# Nanobody variants against a Blastopirellula carboxypeptidase regulatory-like domain

The target is a carboxypeptidase regulatory-like domain-containing protein from Blastopirellula: MPKTNFTNRKPLCSAARSSLWVCGLLAFAGCGGSTYDVAPVKGQVTLDGEPIPQTSVMFLPDSGRPAVAITDEQGNYELAYTRDSRGAPPGIYRVEISTAALLSFPKPSDEKFPARYNTETELVYEVKDEINLIDFHLQKK

The starting nanobody (VHH) is: DVQLQASGGGSVQAGGSLRLSCVASQNIFSDASSGWYRQVPGSQRERVALIYFDFIRYAGSVEGRFTISRDNAKNSIYLQMNNLKPEDSAVYYCRATYDGDYWGQGTQVTVSS

Residues are numbered sequentially along each chain, without an antibody numbering scheme. The target site combines a strand surface, including Met58, Val68, Ile70 and Glu96, with loops around Arg65, Arg83 and Leu103. The starting nanobody meets it mainly through CDR2. All structures and outcomes here are computed, and none has been tested experimentally. Each variant is compared with the parent, the best design up to that point.

## 1. S33T + Y98F + G100L

S33T + Y98F + G100L is predicted to be strongly deleterious. In the parent, CDR1 Ser33 rests on target Pro66, while in CDR3, Tyr98 only grazes target Arg65 and Gly100 makes no lasting contact. The variant cannot be placed reliably on the target, and these sparse contacts do not explain why.

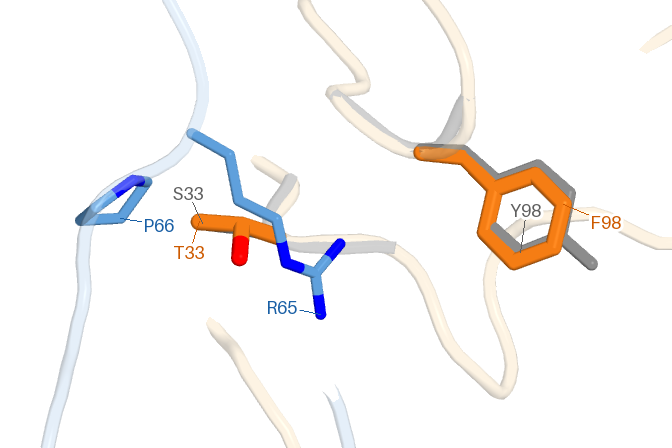
Y98F and S33T near target Arg65 and Pro66, overlaid on the parent's pose, with old side chains gray, new ones orange and target residues blue. These views use one predicted model apiece and draw its polar contacts as dashes; the description keeps to bonds found in a majority of the models.

## 2. F53W

F53W is expected to enhance affinity. CDR2 Phe53 lies against target Val68, Ala80, Thr82 and Arg83, and tryptophan keeps these neighbors while also reaching Tyr81. The larger ring probably fills this patch more completely. Elsewhere, binder Asp31 gains a salt bridge to target Arg65, and binder Arg70 no longer sits near the like charge of target Arg83. This variant becomes the parent.

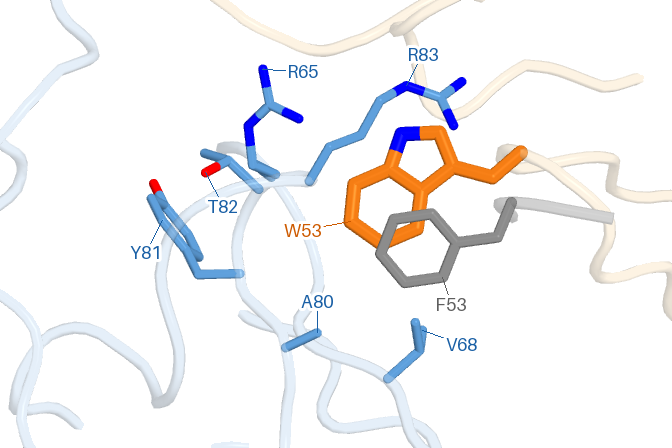
F53W with target Val68, Ala80, Tyr81, Thr82 and Arg83.

## 3. D31I + A59H + Y98Q

The combination D31I + A59H + Y98Q is computed to be highly unfavorable, and no dependable complex emerges. Binder Ala59 and Tyr98 are peripheral in the parent, whereas Asp31 pairs with target Arg65. Isoleucine cannot form that salt bridge, a plausible cost that is not isolated here.

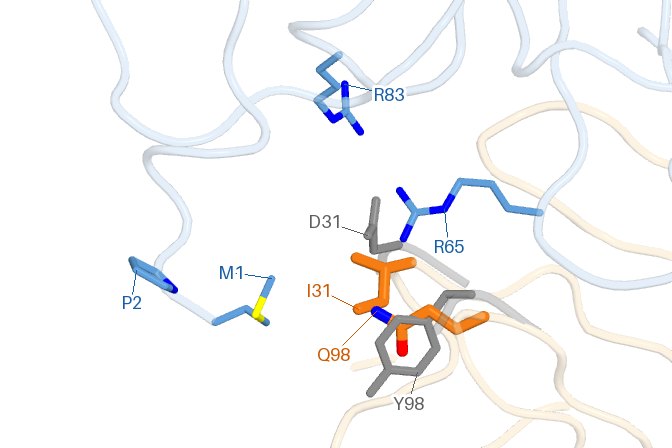
D31I and Y98Q with target Arg65 and Arg83.

## 4. S33A + W53Y + D54F

S33A + W53Y + D54F is expected to hurt. Binder Ala33 still meets target Pro66, but Tyr53 retains only Arg83 from the tryptophan's patch. Binder Asp54 hydrogen-bonds to target Leu103 and Ser104 in the parent; Phe54 abandons that loop for target Ile70. Either CDR2 mutation could contribute, as could the loss of binder Asp31's salt bridge.

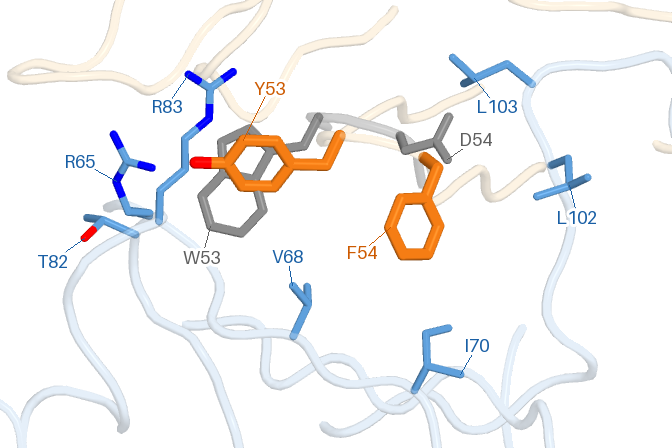
W53Y and D54F with target Val68, Ile70, Arg83 and Leu103.

## 5. D54E + I56M + Y98L

Together, D54E + I56M + Y98L are predicted to be beneficial. Binder Glu54 keeps the backbone hydrogen bond to target Leu103 but gives up aspartate's bonds to Ser104. Binder Met56 keeps the backbone bond to target Ala101 and extends its nonpolar contact to Pro106, while Leu98 remains at the fringe. The added reach may help, although no single mutation can be credited. All three are carried forward.

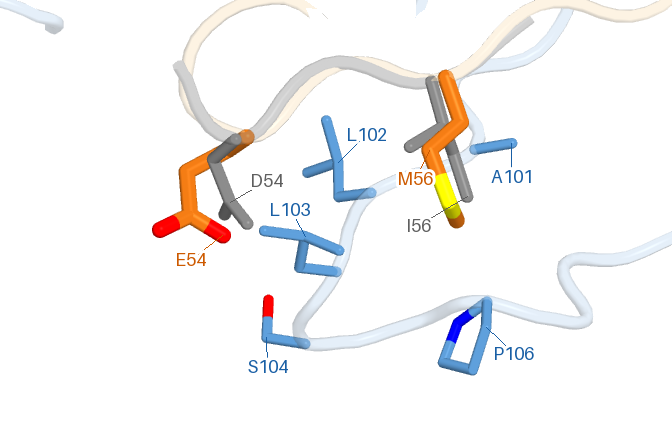
D54E and I56M beside target Ala101, Leu102, Leu103, Ser104 and Pro106.

## 6. R57K

R57K is expected to reduce affinity sharply. Binder Arg57 hydrogen-bonds to target Ser56 and lies against Met58. Lysine stays on Met58 and trades the hydrogen bond for a salt bridge with target Glu96. However, the grip on the target's Leu102–Leu103 loop loosens: binder Ile51, Glu54 and Met56 each lose contact there, including Glu54's backbone bond. In this parent, those losses appear to outweigh the new charge pair.

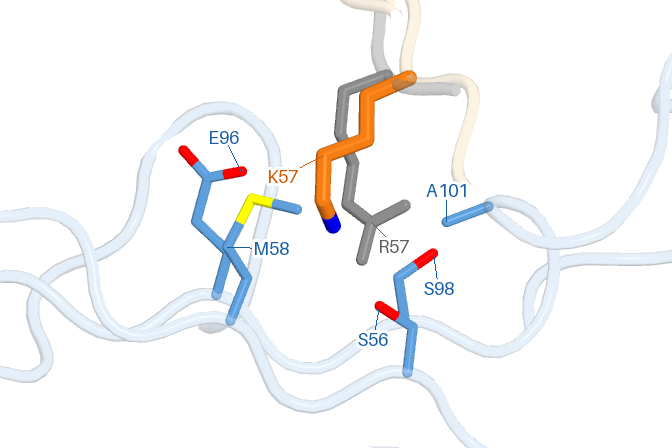
R57K with target Ser56, Met58, Glu96, Ser98 and Ala101.

## 7. Y52F + T97V + D99G

Y52F + T97V + D99G is predicted to be very harmful. The parent's Tyr52 hydrogen-bonds to target Arg65 and the Pro66 backbone; phenylalanine keeps the ring contacts but lacks the hydroxyl for those bonds. Binder Val97 stays by target Gly64, and Gly99 makes no stable contact. The nanobody shifts and loses Glu54's backbone bond to target Leu103. The missing hydroxyl is a likely contributor, though it is not tested alone.

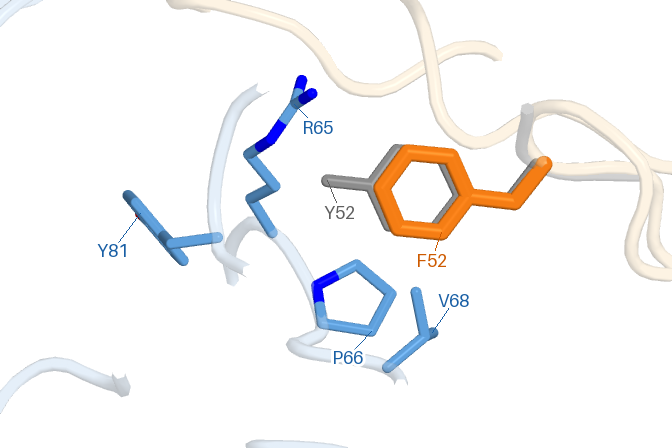
Y52F near target Arg65, Pro66 and Val68, with the parent overlaid on the variant's pose.

## 8. I51L + Y52Q + F55E

The CDR2 mutations I51L + Y52Q + F55E are computed to be strongly unfavorable, leaving the binding mode unresolved. In the parent, Ile51 touches target Leu103, Tyr52 covers Pro66 and Val68, and Phe55 sits among Val68, Ala69, Ile70 and Leu102. Removing both rings and putting a charge against this nonpolar surface probably undermines the core of the interface.

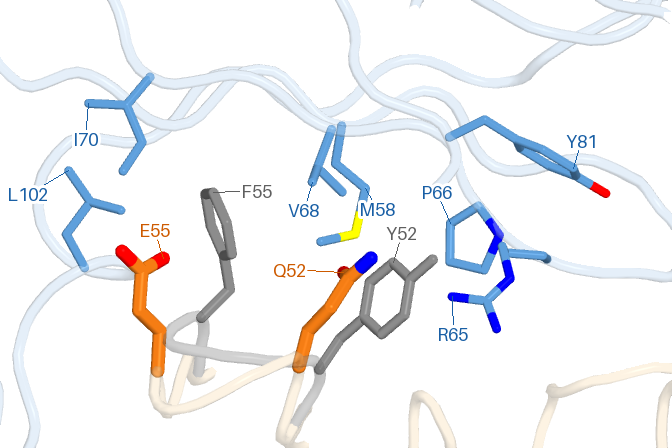
F55E and Y52Q with target Pro66, Val68, Ile70 and Leu102.

## 9. Y52W + E54D + L98F

Y52W + E54D + L98F is expected to hurt badly, with no reliable placement on the target. Binder Asp54 is accommodated in earlier parents, and Leu98 makes only glancing contact. Suspicion therefore falls on Trp52, which is bulkier than tyrosine and lacks its hydroxyl, but the effects cannot be separated.

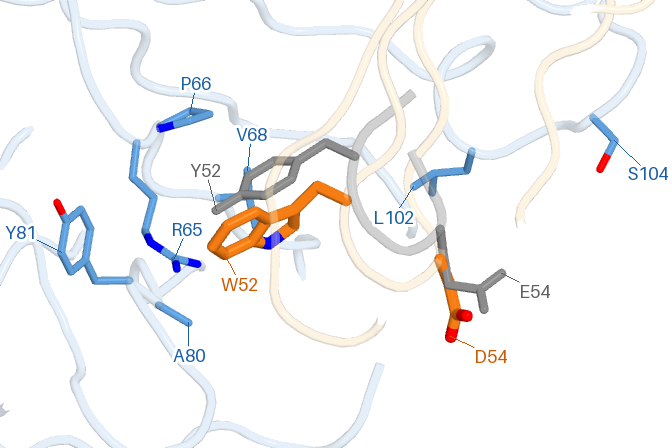
Y52W and E54D with target Arg65, Pro66, Val68 and Leu102.

## 10. M56I + R57K + T97S

M56I + R57K + T97S is predicted to be helpful. Binder Ile56 adds packing against target Ala101 while retaining Leu102, Leu103 and Pro106. Lys57 again pairs with target Glu96 and now also hydrogen-bonds to Ser98. In CDR3, Ser97 stays against target Gly64, Leu98 gains a backbone bond to target Arg65, and Asp101 gains a hydrogen bond to target Ser63.

Unlike in variant 6, binder Glu54 keeps its backbone bond to target Leu103. The effect of lysine thus seems to depend on binder position 56, position 97 or both. This variant is the new parent.

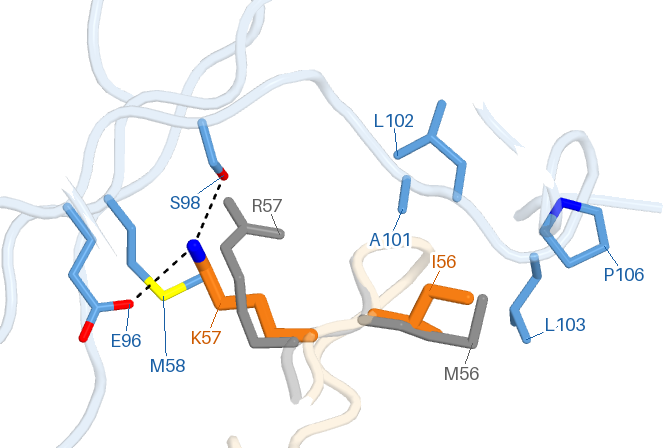
M56I and R57K with target Met58, Glu96, Ser98, Ala101 and Leu103.

## 11. D101L

D101L is predicted to be severely deleterious. CDR3 Asp101 hydrogen-bonds to target Ser63 and the Gly64 backbone, which a leucine side chain cannot do. The nanobody moves, and CDR2 loses contacts with target Tyr81 and Leu103. This suggests that the polar contact at the rim helps hold the whole interface in position.

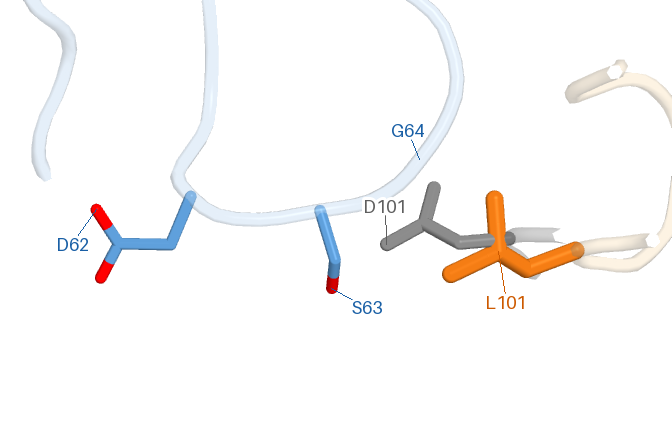
D101L beside target Asp62, Ser63 and Gly64.

## 12. S33K + E54D + F55Y

S33K + E54D + F55Y is expected to reduce affinity greatly, and the model finds no trustworthy arrangement. Lysine brings bulk and charge to where binder Ser33 meets target Pro66, near Arg65. Tyrosine adds a hydroxyl to binder Phe55's largely nonpolar surroundings. Either could be costly, and the share due to shortening binder Glu54 is unknown.

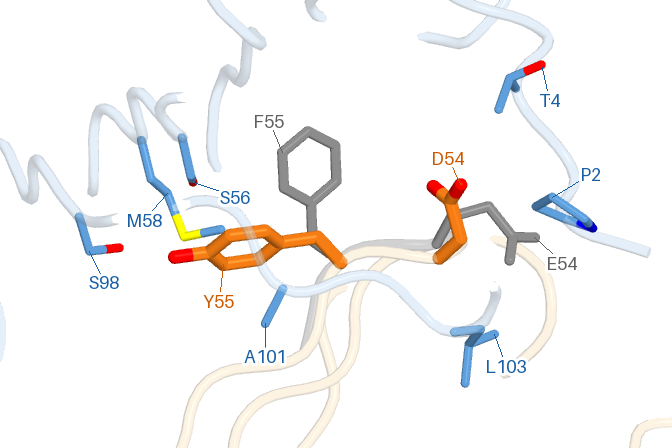
F55Y and E54D near target Ser56, Met58, Ala101 and Leu103, overlaid on the parent's pose.

## 13. D31F + W53P + K57N

D31F + W53P + K57N is computed to be very unfavorable and yields no credible complex. It removes the binder charges that pair with target Arg65 and Glu96, along with the ring covering target Ala80 to Arg83. Proline may also distort CDR2. Any of these could account for the result.

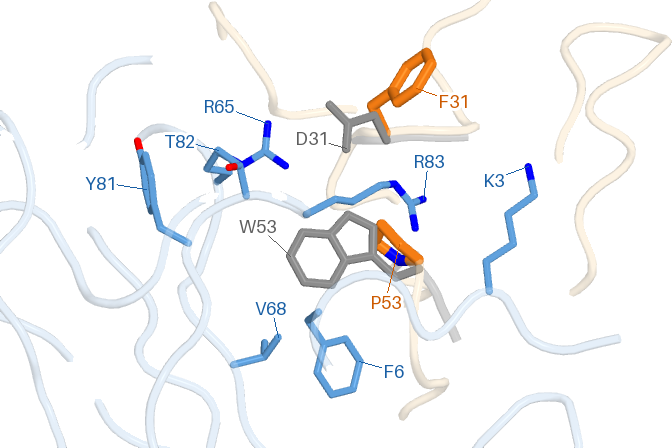
W53P and D31F near target Arg65, Val68, Tyr81 and Arg83, overlaid on the parent's pose.

## 14. E54I

E54I is predicted to be harmful. Binder Ile54 preserves the backbone bond to target Leu103 and adds contact with Leu102. However, binder Asp31 loses its salt bridge to target Arg65, Trp53 loses target Arg83, and Ile56 loses packing against target Ala101. The branched, nonpolar side chain may subtly reposition the neighboring residues.

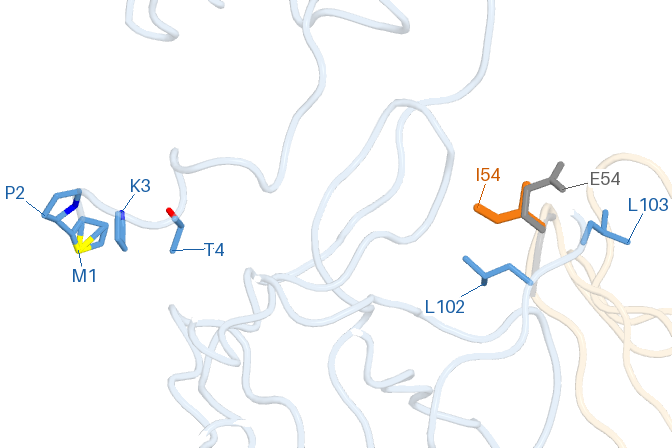
E54I with target Leu102 and Leu103.

## 15. Y52K

Y52K is expected to hurt severely, and the variant has no well-defined position on the target. Lysine removes both the ring lying on target Pro66 and Val68 and the hydrogen-bonding hydroxyl, and it brings a positive charge near target Arg65. Every variant that replaces binder Tyr52 fares much worse, consistent with a need for both ring and hydroxyl.

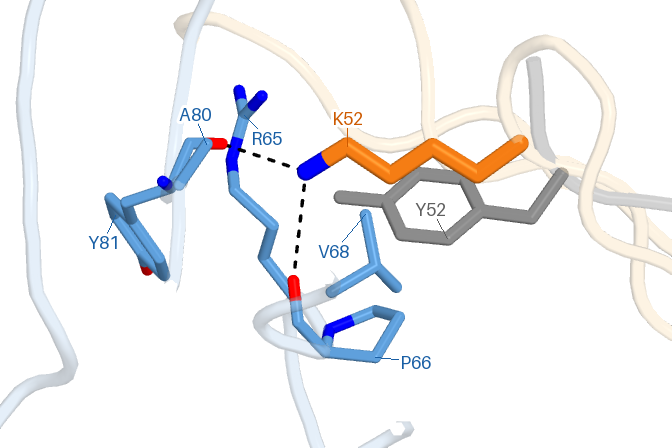
Y52K with target Arg65, Pro66 and Val68.

## Final design and target preferences

The best design overall is variant 10: DVQLQASGGGSVQAGGSLRLSCVASQNIFSDASSGWYRQVPGSQRERVALIYWEFIKYAGSVEGRFTISRDNAKNSIYLQMNNLKPEDSAVYYCRASLDGDYWGQGTQVTVSS

It differs from the start by F53W + D54E + R57K + T97S + Y98L, with position 56 returned to isoleucine. Its modelled interface is confident, and it is expected to enhance affinity substantially over the starting nanobody.

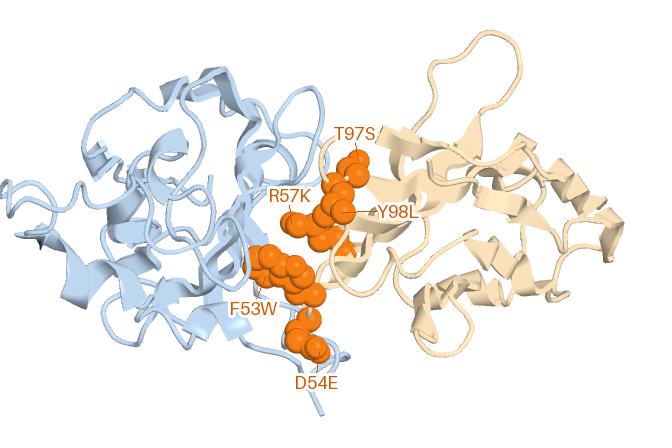
The final complex, with the target pale blue, the nanobody pale orange and side chains that differ from the start as orange spheres.

The predictions favor an aromatic CDR2 core around target Val68. Binder position 52 suits tyrosine, whose hydroxyl engages target Arg65 and Pro66, and position 53 suits tryptophan, which spans target Ala80 to Arg83. Phenylalanine at 55 matches the nonpolar surface around target Ile70, although it is never varied alone. Binder positions 54 and 56 hold target Leu103 and Ala101 through backbone bonds, with an acidic side chain preferred at 54 and isoleucine or methionine accepted at 56.

Around this core, the favored design pairs binder Asp31 with target Arg65, binder Asp101 with target Ser63 and Gly64, and binder Lys57 with target Glu96. That lysine is favorable only in the variant that also carries Ile56 and Ser97. The predictions argue against replacing Tyr52, placing nonpolar residues at binder positions 54 or 101, and gaining a local contact at the expense of the hold on the target's Leu103 loop.